What is the target here, and how does the starting design sit on it? The target is a GntR family transcriptional regulator from Planococcaceae, possibly just one domain of it. Proteins of this family typically bind DNA and switch genes on or off.

Target sequence: MDGEKPIYLQIAEWLEKEIIDGTLKADDKVYSQYQLAELFTINPATAGKGLTILLDAELIYKKRGLGTFVSPDAREKLLEKRRGLTLRRIIRELLDEAHLLGIEEQQLFQLIQSEGKGGA

The binder is a nanobody, a single antibody domain that usually grips its target with three loops, CDR1, CDR2 and CDR3. Its residues are numbered straight along the chain, not by an antibody scheme.

Starting design: QVQLQESGGGLVQAGDSLRLSCAASGRTSSLSVMGWFRQAPGKEREFVAGIVVLLGGTHYADFVKGRFTISRDNVKNTVYLQMNSLKPEDTAVYYCAASRSARGLYLAEGYDYWGQGTQVTVSS

In the predicted complex, the nanobody sits over a largely nonpolar patch formed by the target's Ile7, Gln10, Trp14, Leu39 and Phe40. CDR2 supplies Val52, Leu54 and Leu55 to this patch, and His59, which also hydrogen-bonds to the backbone of the target's Leu39. From CDR3, Ala102 lies against the target's Trp14 and Leu39, Ser101 rests on its Thr23, and Arg103 reaches the backbone of its Lys29 and the ring of its Tyr31. In CDR1, Ser32 contacts and hydrogen-bonds to the target's Trp14, while Arg27 hydrogen-bonds to the backbone of its Gly119.

How are the edits judged? Each effect comes from comparing interface scores computed on predicted structures, so both structures and outcomes are calculated, not measured. Each mutant is compared with the working design, the best one so far, and replaces it only if it scores better.

What happens when the CDR3 edit Ser101Pro is made? It is expected to hurt, and by a wide margin, so the working design stays as it is. The original serine is a small residue resting on the target's Thr23. With proline there, the model finds no placement it can trust. Proline is rigid and may not suit the loop's shape, though that is an inference.

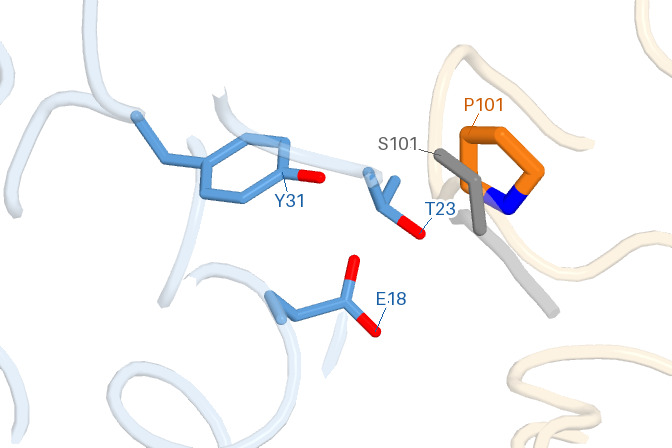
Close-up of Ser101Pro, with the old side chain in gray, the new one in orange and the target's Glu18, Thr23 and Tyr31 in blue. Dashes in these pictures mark polar contacts in a single prediction; the description keeps to bonds found in a majority of the models.

What about a mutant that joins Arg27Thr in CDR1 to Val52Trp and His59Arg in CDR2? It comes out far behind in the prediction and is not kept. The edits give up a long charged side chain near the target's Gly119, a compact nonpolar one on its Leu39 and Phe40, and a histidine bonded to the backbone of Leu39. No reliable pose replaces them. Tryptophan may simply be too large for the space valine fills, but the three edits cannot be told apart.

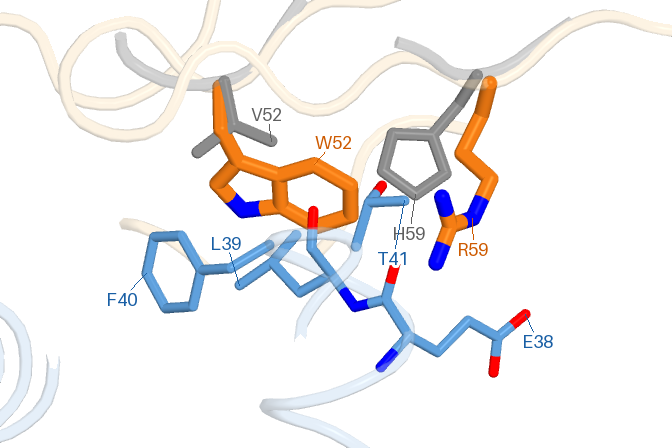
Close-up of Val52Trp and His59Arg, laid onto the earlier design's pose, with the target's Glu38, Leu39, Phe40 and Thr41.

And Leu54Met and His59Leu in CDR2, combined with Ser101Arg in CDR3? The modelled interface deteriorates severely, and the working design is unchanged. Before the edits, Leu54 nestles among the target's Gln10, Trp14 and Phe40, His59 holds the backbone of its Leu39, and Ser101 touches its Thr23. Afterwards none of the three new residues has a dependable position. Leucine at 59 cannot make histidine's side-chain hydrogen bond, which may be part of the cost.

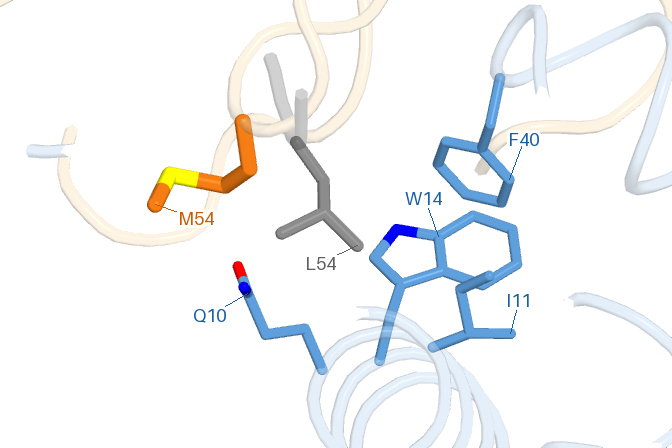
Close-up of Leu54Met, laid onto the earlier design's pose, with the target's Gln10, Ile11, Trp14 and Phe40.

What do Val52Leu in CDR2 and Ala102Leu in CDR3 do together? This mutant is superior by the score, by a large margin, and becomes the working design. Leu52 keeps valine's contacts with the target's Leu39 and Phe40. Leu102 keeps alanine's contacts with Trp14 and Leu39, adds Tyr31 and Phe40, and makes a hydrogen bond from its own backbone to Tyr31. Elsewhere, the binder's Arg100 gains a hydrogen bond to the backbone of the target's Asp21. The larger nonpolar side chain at 102 probably covers more of the greasy patch, although the two edits arrive as a pair and the credit cannot be divided.

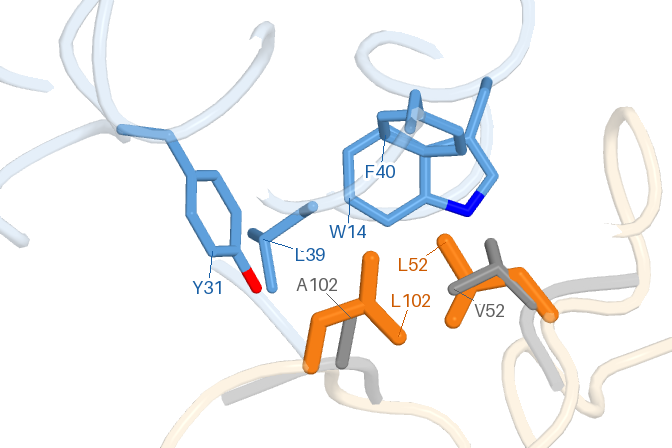
Close-up of Ala102Leu and Val52Leu, with the target's Trp14, Tyr31, Leu39 and Phe40.

How does CDR1 respond to Ser29Ala plus Ser32Tyr? Badly: the pair is expected to hurt a great deal, and neither edit is carried forward. Ser29 only grazes the target's Lys17, so little is at stake there. Ser32 matters more, since in the working design it lies against the target's Trp14 and hydrogen-bonds to both Trp14 and Glu18. The model cannot place the tyrosine with confidence. Its bulk may not fit where a serine sits snugly.

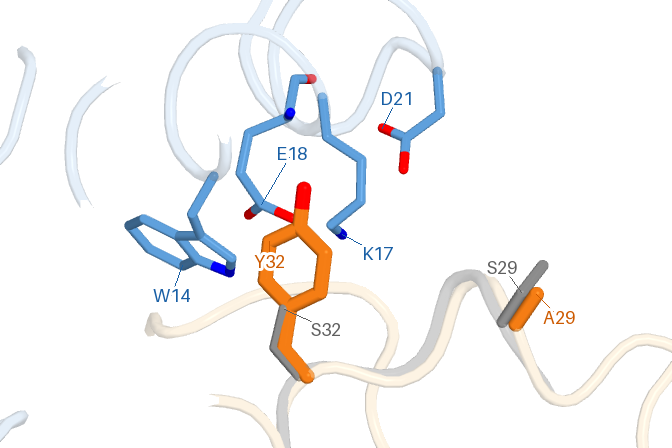
Close-up of Ser32Tyr and Ser29Ala, laid onto the earlier design's pose, with the target's Trp14, Lys17, Glu18 and Asp21.

Can CDR3 take Leu102Ile and Arg103His side by side? By the score this mutant is far inferior, and the working design keeps both original residues. Leu102 spans the target's Trp14, Tyr31, Leu39 and Phe40, while Arg103 hydrogen-bonds to the backbone of its Lys29 and lies on its Tyr31. Neither replacement settles into a trustworthy pose. Isoleucine is as nonpolar as leucine but branches differently, and histidine is shorter than arginine. Either change could be to blame.

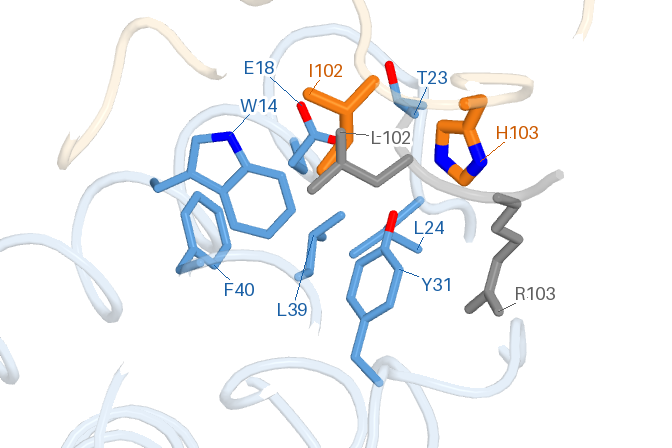
Close-up of Leu102Ile and Arg103His, with the target's Trp14, Glu18, Thr23, Leu24, Tyr31, Leu39 and Phe40.

What comes of Val53Thr in CDR2 with Gly110Ala and Tyr111Trp in CDR3? The mutant comes out ahead in the prediction, a plain gain, and all three edits are carried forward. None of these positions steadily touches the target, before or after. What changes is nearby: the binder's Arg103 gains a salt bridge with the target's Asp28, while Arg100 loses its hydrogen bond to the backbone of Asp21. The new charge pairing may account for some of the gain, but the contacts do not show which edit brings it about.

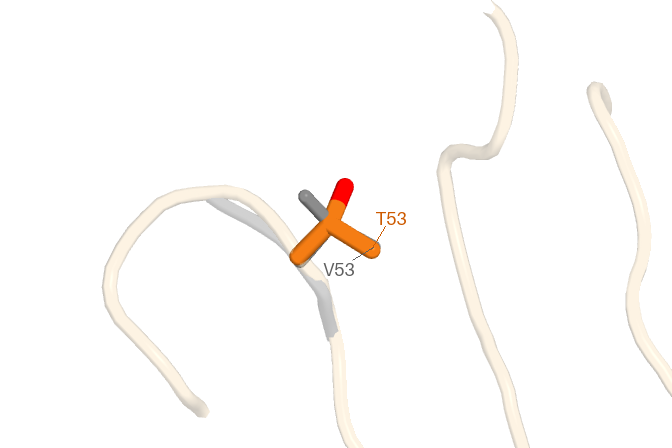
Close-up of Val53Thr, where no target residue is close enough to be drawn.

Does Gly57Pro, in CDR2, make a difference? Yes, the modelled interface improves clearly, and proline joins the working design. Glycine has no side chain and makes no steady contact with the target. Proline lies against the target's Phe40, adding nonpolar surface beside an aromatic ring, which plausibly explains the gain. As this is the only edit, the predicted benefit belongs to it.

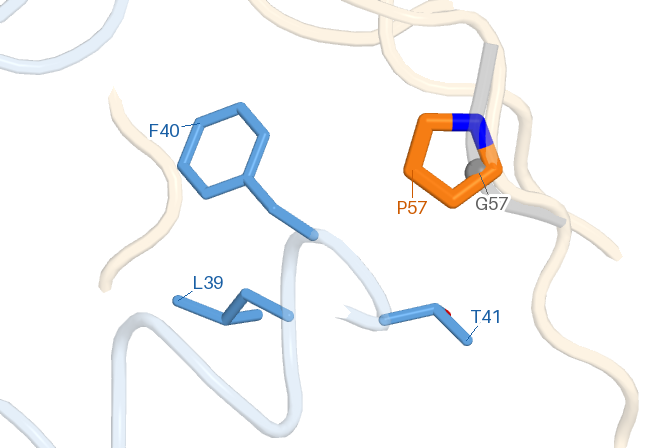
Close-up of Gly57Pro, with the target's Leu39, Phe40 and Thr41.

What if the CDR1 serine becomes leucine, as Ser32Leu? The mutant falls far behind in the prediction, and serine stays. Leucine could in principle suit the target's Trp14, but it has no polar group to replace serine's hydrogen bonds to Trp14 and Glu18. No firm pose emerges. With nothing else altered, the result suggests that this spot values a small polar residue over added grease.

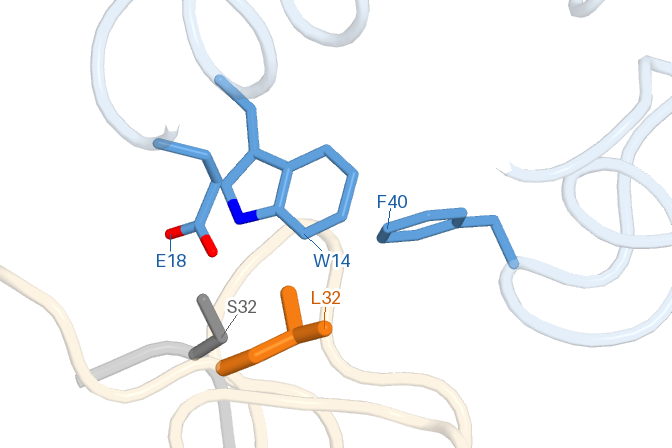
Close-up of Ser32Leu, with the target's Trp14, Glu18 and Phe40.

How does the design fare with Leu52Asp, Leu54Gln and Leu105Asn together? It is expected to be hurt greatly, and the working design is left alone. Leu52 covers the target's Leu39 and Phe40, Leu54 sits among its Gln10, Ile11, Trp14 and Phe40, and Leu105 just brushes Leu39. The edits put a charge and two polar groups where nonpolar side chains had been, a likely mismatch with this patch. The model offers no reliable pose, and the edits' separate costs are unknown.

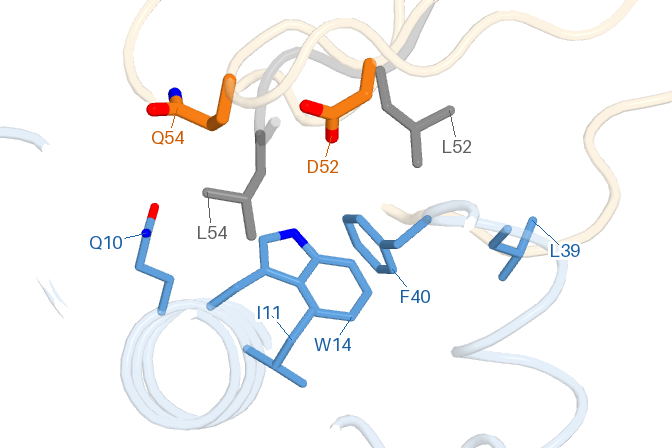
Close-up of Leu54Gln and Leu52Asp, laid onto the earlier design's pose, with the target's Gln10, Ile11, Trp14, Leu39 and Phe40.

What about Ser32Arg in CDR1 with Leu55Tyr in CDR2? The modelled interface deteriorates heavily, so both edits are dropped. Ser32 is again the residue bonded to the target's Trp14 and Glu18, and Leu55 rests on its Phe40. Both replacements are much larger, and neither is placed with confidence. Size is a reasonable suspect, though arginine might have been expected to welcome a nearby glutamate.

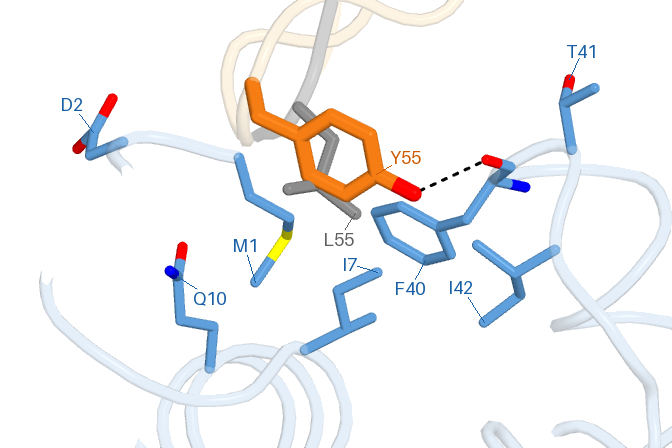
Close-up of Leu55Tyr, with the target's Met1, Asp2, Ile7, Gln10, Phe40, Thr41 and Ile42.

Is Leu105Lys, in CDR3, tolerated? Not according to the score, which puts it far behind, and leucine remains. Leu105 merely grazes the target's Leu39, and lysine makes no steady contact at all. The binder's Arg103 even gains a contact with the target's Leu24. So small a lost contact hardly explains so large a drop, though a charge beside a nonpolar leucine is probably unwelcome.

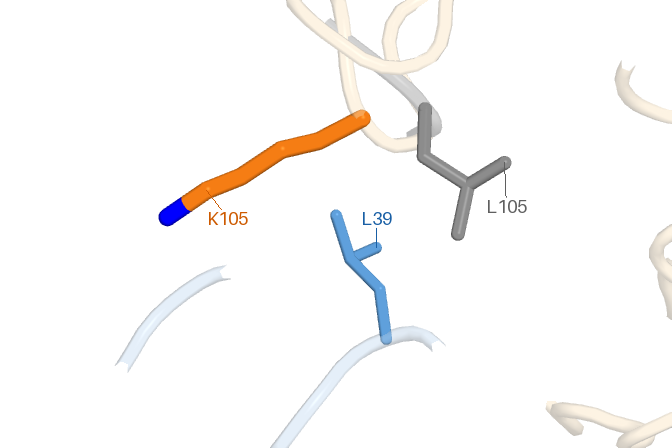
Close-up of Leu105Lys, with the target's Leu39.

What does Leu102Lys do, also in CDR3? It is expected to hurt severely, and the working design holds. Leu102 touches the target's Trp14, Tyr31, Leu39 and Phe40, and its backbone bonds to Tyr31. Lysine finds no dependable pose here. Since this is a lone edit, the loss is its own, and burying a positive charge among nonpolar and aromatic side chains is a likely reason.

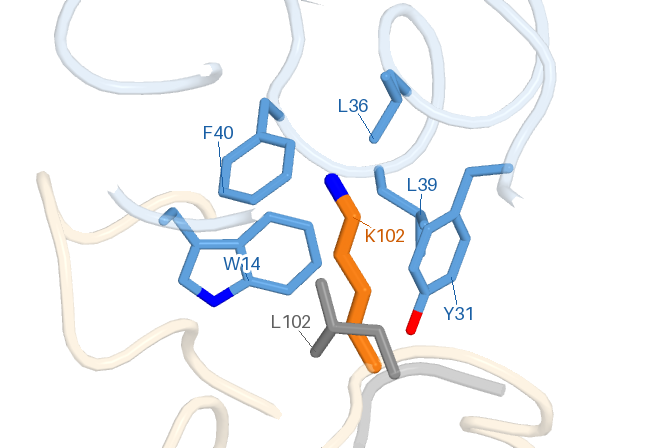
Close-up of Leu102Lys, laid onto the earlier design's pose, with the target's Trp14, Tyr31, Leu36, Leu39 and Phe40.

And the trio Ser32Thr, Leu102Phe and Arg103Lys? It is inferior by the score, again by a lot, and nothing is carried forward. Ser32 and Leu102 hold the contacts already described. Arg103 now hydrogen-bonds to the backbone of the target's Thr23, pairs with its Asp28 and lies on its Tyr31. Each edit looks mild, keeping a hydroxyl, a nonpolar group or a positive charge, yet no trustworthy pose results. The contacts cannot say which one does the damage.

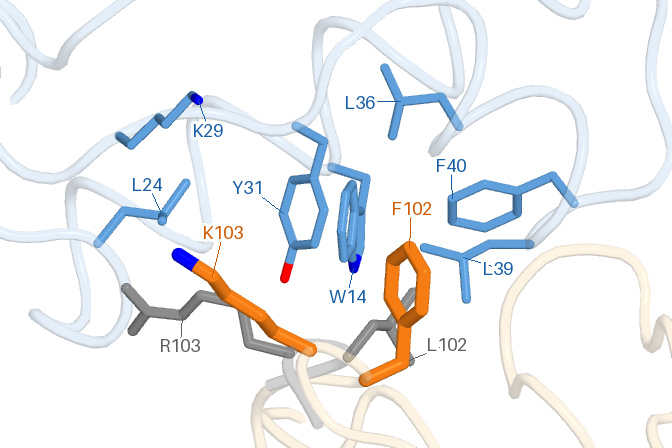
Close-up of Leu102Phe and Arg103Lys, laid onto the earlier design's pose, with the target's Trp14, Leu24, Lys29, Tyr31, Leu36, Leu39 and Phe40.

How do Leu54Phe, Arg100His and Leu102Phe work as a set? The mutant lands far behind in the prediction, and the working design persists. Leu54 and Leu102 both press into the nonpolar patch around the target's Trp14 and Phe40, while Arg100 only skims its Glu18, Asp21 and Thr23. None of the new side chains is confidently placed. Two bulky rings may crowd a surface that two leucines already fill.

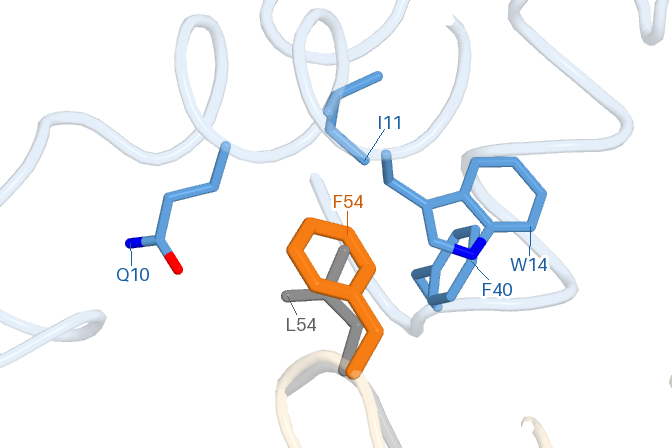
Close-up of Leu54Phe, with the target's Gln10, Ile11, Trp14 and Phe40.

What follows from Leu54Ile, Ser101Gly and Leu105Phe? The modelled interface deteriorates markedly, and the edits are set aside. This time the contacts can be followed. Ile54 keeps the target's Trp14 and Phe40 but loses Gln10 and Ile11, while residues 101 and 105 still only skim the surface. Elsewhere, the binder's Leu52 loses the target's Leu39, and Arg103 loses both its hydrogen bond to the backbone of Thr23 and its salt bridge with Asp28. These losses fit the poorer score, but they belong to the set as a whole.

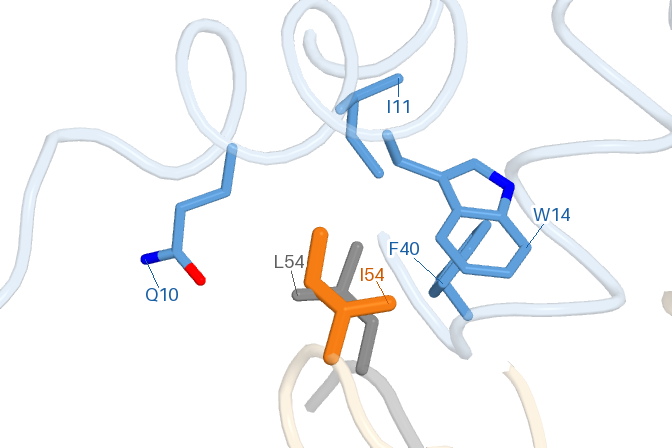
Close-up of Leu54Ile, with the target's Gln10, Ile11, Trp14 and Phe40.

Last, what do Ser32Ala in CDR1 and Arg103Lys and Ala108Gly in CDR3 do? They are expected to hurt badly, and the working design stands. Ala32 only grazes the target's Trp14 and Glu18, having no hydroxyl for hydrogen bonds. Lys103 likewise skims Asp28 and Tyr31, and residue 108 touches nothing steadily. Leu55 also loses the target's Phe40. New contacts from the binder's Leu105 and Tyr106 to the target's Leu39, and from Tyr106 to its Gln35, evidently do not make up for this.

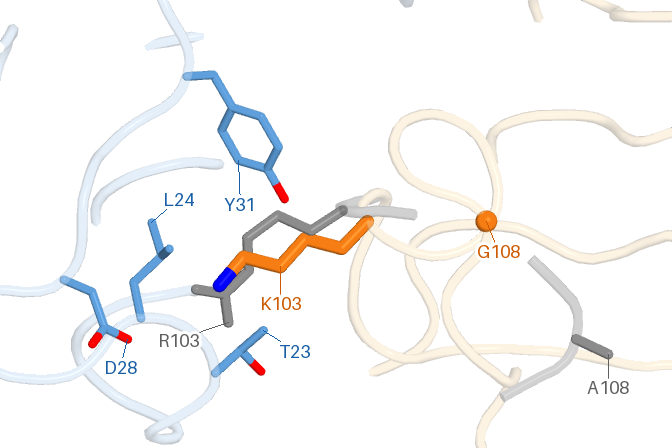
Close-up of Arg103Lys and Ala108Gly, with the target's Thr23, Leu24, Asp28 and Tyr31.

Which design ends up best? It is the one carrying Val52Leu, Ala102Leu, Val53Thr, Gly110Ala, Tyr111Trp and Gly57Pro, and it scores far better than the start, with a confidently predicted interface.

Final design: QVQLQESGGGLVQAGDSLRLSCAASGRTSSLSVMGWFRQAPGKEREFVAGILTLLGPTHYADFVKGRFTISRDNVKNTVYLQMNSLKPEDTAVYYCAASRSLRGLYLAEAWDYWGQGTQVTVSS

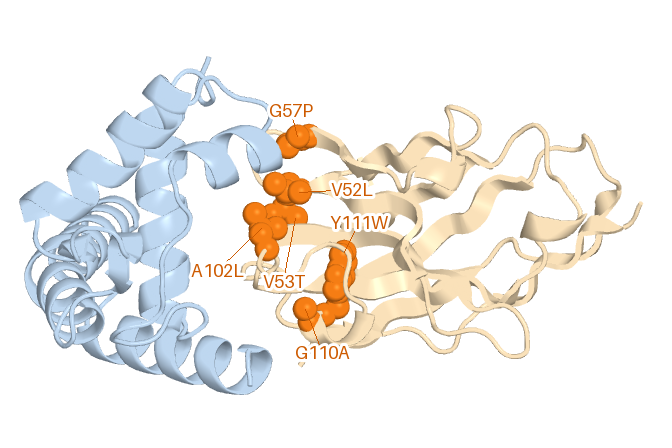
The whole final complex, with the target in pale blue, the binder in pale orange and the side chains that differ from the start as orange spheres.

So what does this target want from a binder? The predictions favor nonpolar side chains of moderate size over the target's Trp14, Leu39 and Phe40. Leucine at binder position 102 is the center of this, and lysine there is costly on its own. Isoleucine and phenylalanine also fail at 102, but only in company. Leucines at 52, 54 and 55 serve the same patch, and every replacement tried for them fails, always alongside other edits. Proline at 57 helps by itself.

Around that patch, a few polar contacts seem to matter. Position 32 favors serine: leucine alone fails, and tyrosine, arginine, threonine and alanine fail in combinations. Arginine at 103 looks better than histidine or lysine, and histidine at 59 better than arginine or leucine, though neither position is tested alone. What is best avoided is charge in the nonpolar patch, lysine at 105, and proline at 101. Whether any of these designs truly binds remains unknown.